A nanobody against a thioredoxin family protein

The surface this nanobody covers is a largely hydrophobic stretch of helix, together with the loop that leads into it, on a thioredoxin family protein from Rhodospirillales. The structures and binding effects described here all come from a predictive model, and none is a laboratory measurement.

Target sequence, possibly one domain of the protein: GGGSAAGSQAAPRAAPASSAPAGAAETTPWEPYSRQKFEALRAEGRPVFLNFTAAWCITCLVNEQVALNRPDVAAAFRTGDVTYLKGDWTNQDAEITAKLEEFGRSGVPLYVFYPAGRDSQPVVLPQLLTVDIVLGGIGAG

Starting nanobody: DVQLQESGGGLVQAGGSLRLSCAASGSIRRFFVMGWWRQAPGKEREFVARILVGEDTLLADSVKGRFTISIDSAENTLALQMNRLKPEDTAVYYCFAANGAIYWGQGTQVTVSS

Structure prediction before any mutation:
């Protein structure tokens, strides 16, 4: 179950963005995860990157700093028209819990890329991220 | 290699205060995040607080308003000020720090008697 909120490896292991900020080297723009938003994007065949995280998840914080928020990743998401959904599991939100369980997970982090296409197979990324791992996972690298 | 050492734990009556410190080998400025987790006997580890390099802080709801996390650059330490302690705060408190890898201290016992 949800015994350890930090997942199996403790060590190694929060508005919708209206638009990407203009003209600045920024964090990678994201929107809050919801089942409704995710299902709409899938029905449209839009590529989607899911980042399930929590404020207490140290690995999640490290992965955002060293990979997800790097300019190369932000650029790849823009080029690929990837919608980046971030799910905040700090308080074990039920919709996020259900999505984690779909992938056999009882904790965070979880990173999933859905390529374009309504019937595309999800790609589950490793729990420890680098820029190259993210770029490779989304087919940009 | 990174070594983290907690101090300041002990026995205190409910309503009392303790200040935990975490010293790091080398400069604390090399970490982008530091913080505290705790584990009570027979329970899973529980997030307490973390502080980012820009001094943005986050505390668990259960300790918000009672605990304060800070960095003392002059002493090269992370601190956790714990006020209005309750028996349910009894746990081993672990310091962590991260800079691409995650480092943990050995823990310090805090016991709050009723």
């Amino acid at each position: 179950g949800g015994g350890s909120a930090a997942g199996s490896q403790a060590a190694p292991r929060a508005a919708p963005a209206s638009s990407a900020p203009a003209g600045a080297a920024e964090t990678t723009p994201w929107e809050p995860y919801s089942r409704q938003k995710f299902e709409a994007l899938r029905a449209e065949g839009r590529p989607v990157f899911l980042n399930f995280t929590a404020a207490w998840c140290i690995t999640c914080l490290v992965n955002e700093q060293v990979a997800l928020n790097r300019p190369d990743v932000a650029a790849a998401f823009r080029t690929g028209d990837v919608t980046y959904l971030k799910g905040d599991w700090t308080n074990q939100d039920a919709e996020i819990t259900a999505k984690l369980e779909e992938f056999g997970r009882s904790g965070v982090p979880l990173y999933v890329f859905y390529p374009a296409g309504r019937d595309s197979q999800p790609v589950v990324l490793p729990q420890l991220l680098t820029v190259d791992i993210v770029l490779g996972g989304i087919g940009a690298g | 290699d990174v070594q983290l050492q907690e101090s300041g734990g002990g026995l205190v009556q409910a309503g009392g205060s303790l200040r935990l410190s975490c010293a790091a080998s080398g400069s604390i400025r090399r970490f982008f995040v530091m913080g505290w987790w705790r584990q009570a006997p027979g329970k899973e580890r529980e997030f307490v607080a973390r502080i980012l390099v820009g001094e943005d802080t986050l505390l668990a709801d259960s300790v918000k308003g009672r605990f304060t996390i800070s960095i003392d650059s002059a002493e090269n330490t992370l601190a956790l000020q714990m006020n209005r302690l309750k028996p349910e705060d009894t746990a081993v408190y672990y310091c962590f720090a991260a800079n691409g890898a995650i480092y943990w201290g050995q823990g310090t016992q805090v016991t709050v008697s009723s």

Residues are numbered sequentially along each chain, without an antibody numbering scheme. At the start, the binder's Phe32, in CDR1, rests on the target's helix at Leu61, Val62 and Gln65. The binder's Phe96 and Ile102, in CDR3, and framework Trp104 gather around the target's Ile58. On the target's loop, Trp56 meets framework Trp37 and Phe47, while Ala55 meets Leu58 of CDR2. Each round mutates the working design, meaning the best one so far, and is judged against it.

Round 1. Gly100Leu, in CDR3, comes out about level in the prediction. The glycine only grazes the target's Val62 and Val66, whereas the leucine packs against Val66, and the binder shifts on the target. Leucine is a natural partner for valine, but the added contact brings no net gain here. The working design keeps Gly100.

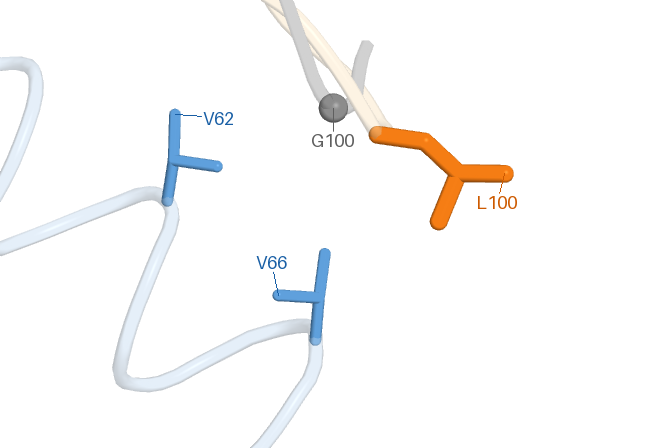
Gly100Leu beside the target's Val62 and Val66, with the old side chain in gray, the new one in orange and target residues in blue. Only one of the repeated predictions is pictured each time, with dashes for its possible hydrogen bonds; the discussion ignores those that don't recur across predictions.

Round 2. Thr57Ile in CDR2 and Asn99Thr in CDR3 together come out ahead in the prediction. Binder position 57 makes no lasting contact with the target as either residue. Asn99 makes none either, while Thr99 brushes the target's Val62 and Val66 in a shifted pose. Threonine's methyl group may suit these valines better than an amide does, but so light a touch explains little, and neither mutation is tested alone. Both enter the working design.

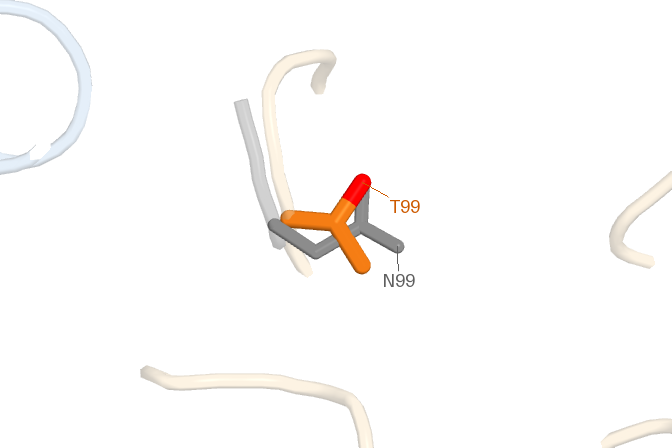
Asn99Thr, with the old binder laid onto the new pose and no target residue near enough to draw.

Round 3. With Phe32Leu in CDR1, the variant comes out far behind in the prediction. The phenylalanine lies across the target's Leu61, Val62 and Gln65, and with leucine in its place the model cannot position the binder reliably. Leucine is still hydrophobic, but it is smaller and lacks a flat face, so the design as it stands seems to lean on the ring's broad coverage of the helix. Phe32 stays.

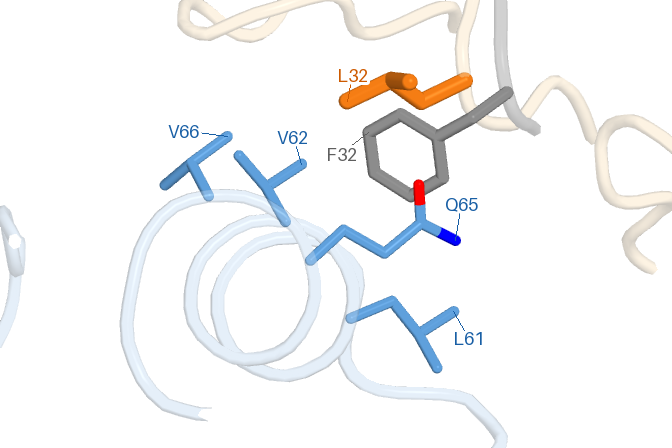
Phe32Leu with the target's Leu61, Val62, Gln65 and Val66.

Round 4. Phe32Tyr in CDR1 is paired with Ala101Leu in CDR3, and the prediction puts the pair far behind. No dependable pose remains. Tyrosine keeps the ring but adds a hydroxyl, which could be awkward to accommodate near the target's Leu61 and Val62. The binder's Ala101 has no stable contact to lose, though a larger residue there could disturb CDR3. Either mutation may be responsible, and both are dropped.

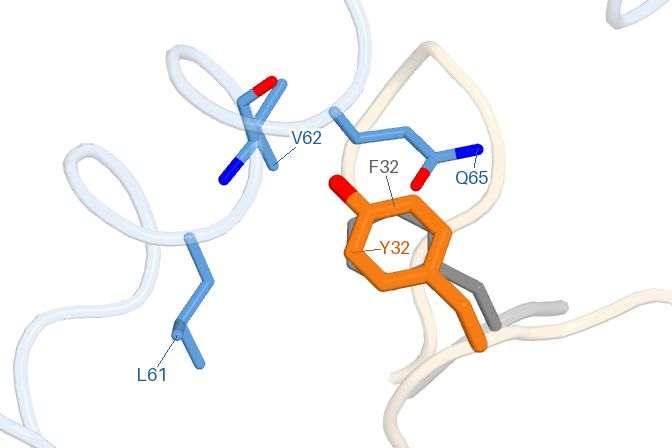
Phe32Tyr with the target's Leu61, Val62 and Gln65.

Round 5. Phe32Leu combined with Ala101Pro in CDR3 falls far behind in the prediction. The ring is again taken off the target's helix, and the binder's placement is again uncertain. Proline restricts the backbone at a position that has no steady hold on the target. Since Phe32Leu alone has the same effect on this working design, we learn only that the proline does not compensate. Neither is kept.

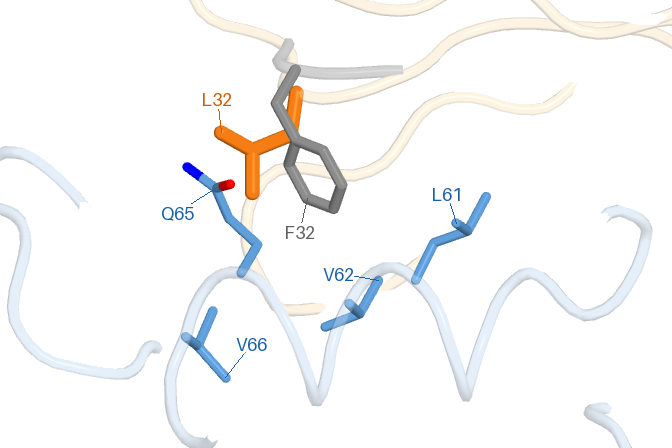
Phe32Leu near the target's Leu61, Val62, Gln65 and Val66, with the variant laid onto the earlier pose.

Round 6. Phe32Leu with Gly100Val in CDR3 also comes out far behind in the prediction. In principle, a valine could fill space beside the target's Val62 and Val66, which the glycine hardly reaches. The model finds no convincing arrangement, however, so there is no sign that it makes up for the missing ring. The working design is unchanged.

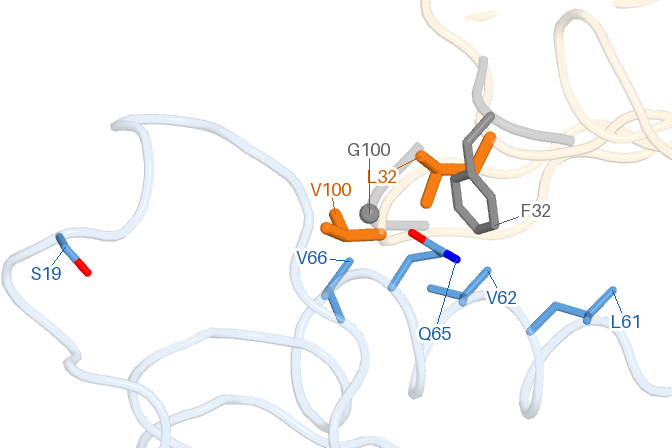
Phe32Leu and Gly100Val with target residues including Leu61, Val62, Gln65 and Val66.

Round 7. Arg50Phe in CDR2, with Gly100Phe and Ile102Trp in CDR3, leaves the variant far behind in the prediction. In the working design, Arg50 lightly touches the target's Ala55 and Leu61, Gly100 skims the helix, and Ile102 packs against the target's Ile58 and Val62. With aromatic rings at all these positions, no reliable pose emerges. Crowding is a plausible cause, as is the loss of arginine's polar end, and the round cannot separate them. All three are discarded.

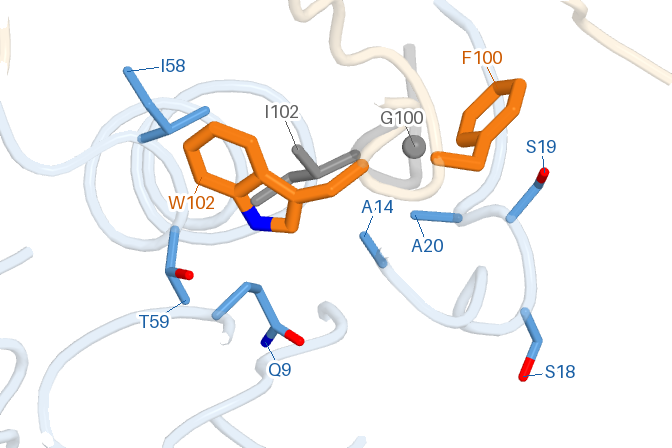
Ile102Trp and Gly100Phe, laid onto the earlier pose, with target residues including Ile58 and Thr59.

Round 8. For Phe32Asp in CDR1 plus Thr99Trp and Ile102Tyr in CDR3, the prediction comes out far behind the working design. The model cannot settle on a complex. Aspartate brings a charge to where the ring covered the target's Leu61 and Val62, and burying a charge against hydrocarbon is generally costly. The other mutations put bulky rings where smaller side chains met the target's Ile58, Val62 and Val66. Any of these could contribute, and none is retained.

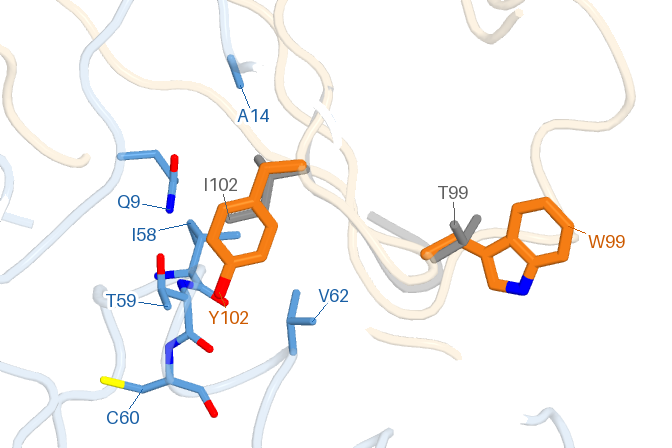
Ile102Tyr and Thr99Trp, laid onto the earlier pose, with target residues including Ile58, Thr59, Cys60 and Val62.

Round 9. Ala101Tyr and Ile102Leu, neighbors in CDR3, come out behind in the prediction. The pose becomes uncertain here too. Leucine matches isoleucine in size but branches farther from the backbone, which may spoil the fit on the target's Ile58 and Val62. The tyrosine adds bulk at a position with no steady target contact and could equally be at fault. The binder keeps Ala101 and Ile102.

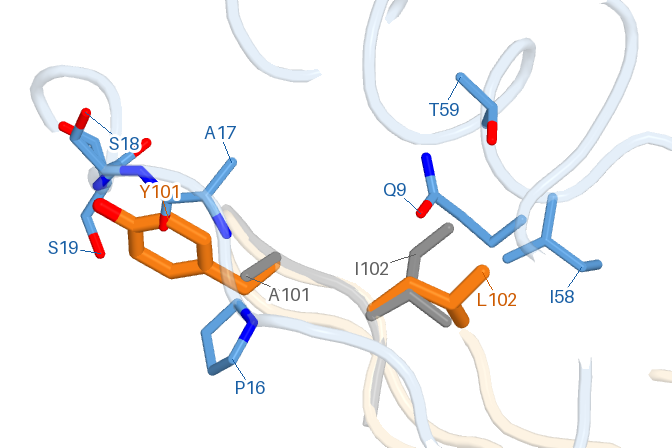
Ile102Leu and Ala101Tyr, laid onto the earlier pose, with target residues including Ile58 and Thr59.

Round 10. Arg50Met in CDR2 accompanies Ile102Leu in CDR3, and the variant lands far behind in the prediction, without a trustworthy pose. Methionine preserves much of arginine's length near the target's Ala55 and Leu61, but lacks its charge and hydrogen-bond donors. Every variant that replaces the binder's Ile102 has lost ground, which suggests that its shape matters, although another mutation is always present. Both changes are set aside.

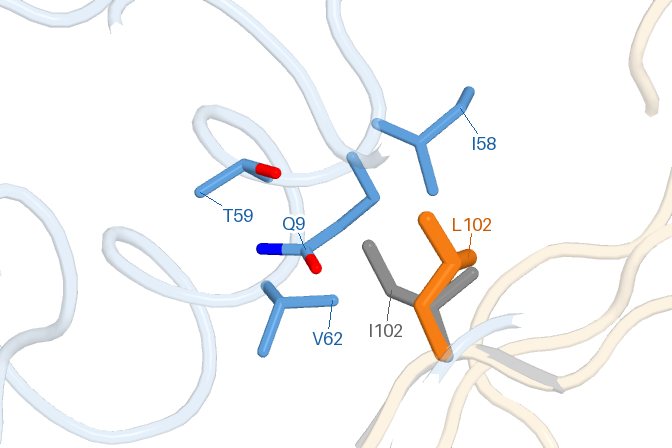
Ile102Leu, laid onto the earlier pose, with target residues including Ile58, Thr59 and Val62.

Round 11. Leu58Tyr, in CDR2, comes out ahead in the prediction. The leucine packs only on the target's Ala55, while the tyrosine also reaches the target's Trp56 and Thr90. The pose shifts, and the binder's Arg50 now forms a hydrogen bond to the backbone of Ala55. Because this mutation is made alone, the gain can be assigned to it. A long ring with a polar tip probably suits these loops, which mix hydrophobic and polar groups. Tyr58 is carried forward.

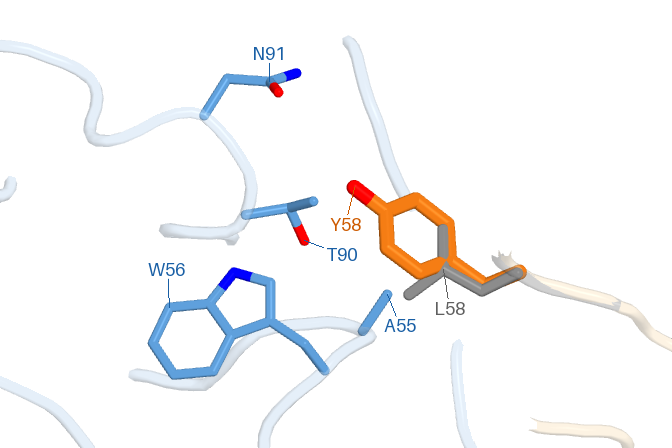
Leu58Tyr with the target's Ala55, Trp56, Thr90 and Asn91, the old binder laid onto the new pose.

Round 12. Val53Lys and Glu55Gly, both in CDR2, move the design ahead in the prediction. Neither position holds a steady contact with the target before or after, so contacts do not account for the result. The pair makes the loop more positive and probably more flexible, which might underlie the accompanying shift in pose. Both join the working design.

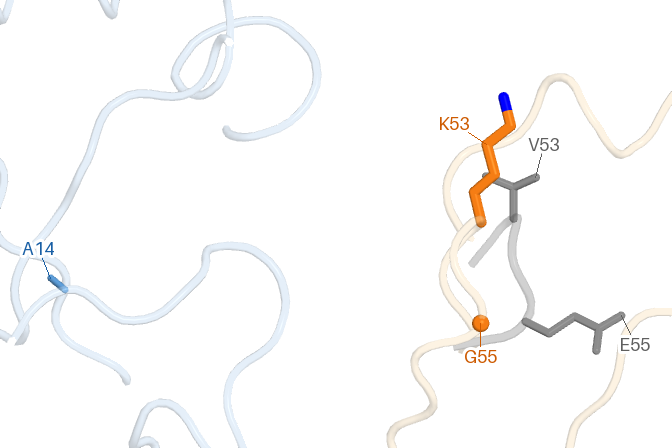
Val53Lys and Glu55Gly, with the target's Ala14.

Round 13. Phe32Leu in CDR1, Asp56Glu in CDR2 and Gly100Leu in CDR3 come out ahead in the prediction. Leu32 gives up the ring's packing on the target's Leu61 and Val62, but stays against Gln65 and hydrogen-bonds to it through its own backbone. Leu100 packs on the target's Val66, while the binder's position 56 remains without a steady contact. Elsewhere, the binder's Leu52 takes up packing on Leu61 and Trp104 regains the target's Ile58, although Tyr58 loses the target's Trp56 and Ile102 loses Val62. Recall that Phe32Leu alone was a large setback and Gly100Leu alone was neutral in earlier designs. A reasonable inference is that the ring becomes dispensable once other residues help cover the helix and CDR2 has changed. No single mutation can be credited, and all three are kept.

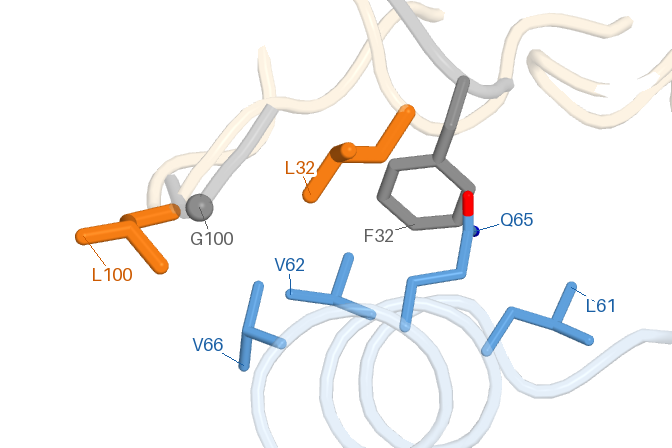
Phe32Leu and Gly100Leu with the target's Leu61, Val62, Gln65 and Val66.

Round 14. Tyr58Pro in CDR2 and Ala98Pro in CDR3 come out far behind in the prediction. The binder loses the ring that lies on the target's Ala55 and Thr90, and the model no longer places it with confidence. The binder's Ala98 is only in glancing contact with the target's Ile58 and Val62, but proline at either site removes a backbone hydrogen-bond donor and could distort the local fold. Neither is adopted.

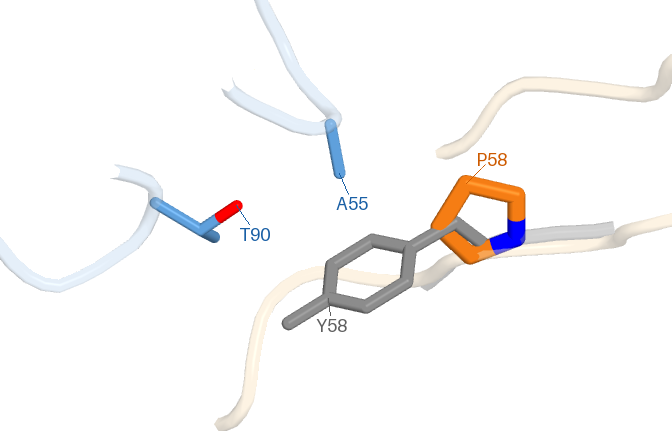
Tyr58Pro, laid onto the earlier pose, with the target's Ala55 and Thr90.

Round 15. The prediction places Tyr58Met in CDR2 with Leu100Ile in CDR3 far behind. Methionine keeps the contact with the target's Ala55 but loses Thr90. Isoleucine leaves the target's Val66 and merely brushes Val62. The binder's Trp37 picks up packing on the target's Trp56, evidently too little to compensate. Both replacements are hydrophobic, so reach and shape are the likely issue, though their shares are unknown. Tyr58 and Leu100 remain.

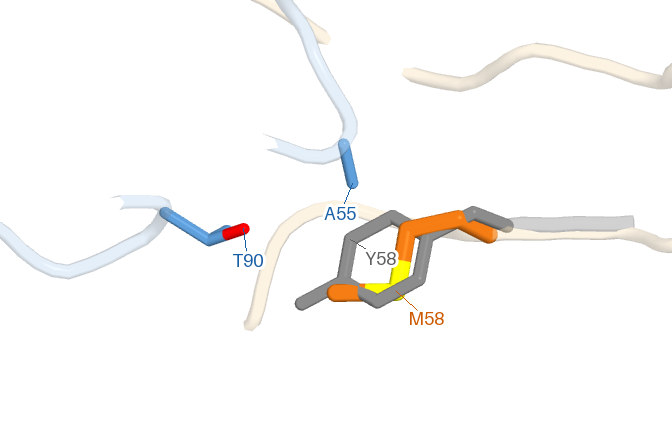
Tyr58Met with the target's Ala55 and Thr90.

Round 16. Leu32Phe in CDR1 and Lys53Val in CDR2, both returns to starting residues, come out behind in the prediction. The pose shifts, and the phenylalanine packs on the target's Val62, Gln65 and Val66 but lacks the backbone hydrogen bond to Gln65. Binder position 53 just touches Gln65 as either residue. Wider packing therefore does not guarantee a better result. The lost hydrogen bond or the lost charge may matter, and the working design keeps Leu32 and Lys53.

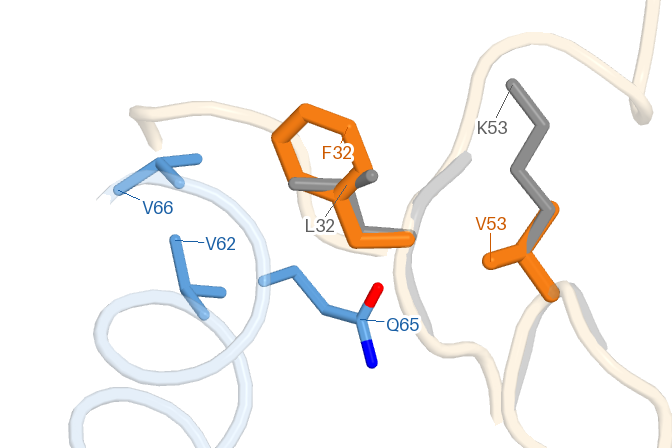
Leu32Phe and Lys53Val with the target's Val62, Gln65 and Val66, the old binder laid onto the new pose.

The best design overall is the one from round 13, carrying Phe32Leu, Val53Lys, Glu55Gly, Asp56Glu, Thr57Ile, Leu58Tyr, Asn99Thr and Gly100Leu. It comes out far ahead of the start in the prediction, and its interface is modelled with confidence.

Final nanobody: DVQLQESGGGLVQAGGSLRLSCAASGSIRRFLVMGWWRQAPGKEREFVARILKGGEIYLADSVKGRFTISIDSAENTLALQMNRLKPEDTAVYYCFAATLAIYWGQGTQVTVSS

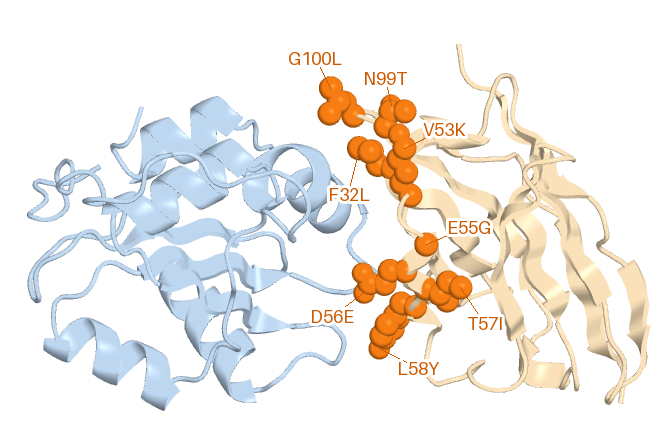
The whole final complex, with the target in pale blue, the binder in pale orange and side chains that differ from the start as orange spheres.

The predictions favor a binder that holds both the target's helix and the adjoining loops. On the helix, they favor hydrophobic side chains: the binder's Phe96, Ile102 and Trp104 around the target's Ile58, Leu52 and the long chain of Arg50 on Leu61, and Leu100 on Val66. On the loops, they favor aromatic ones, with the binder's Phe47 on the target's Trp56 and Tyr58 spanning Ala55 and Thr90. Hydrogen bonds complete the fit, from Arg50 to the backbone of the target's Ala55 and from the backbone of Leu32 to the target's Gln65.

The choice at binder position 32 depends on context, with phenylalanine favored early and leucine appearing in the best design once CDR2 and position 100 have changed. The predictions disfavor variants that replace the binder's Arg50, Tyr58 or Ile102, put aspartate at position 32, or add prolines or large rings to CDR3. Those changes all come in combinations, so they are cautions rather than rules for individual residues.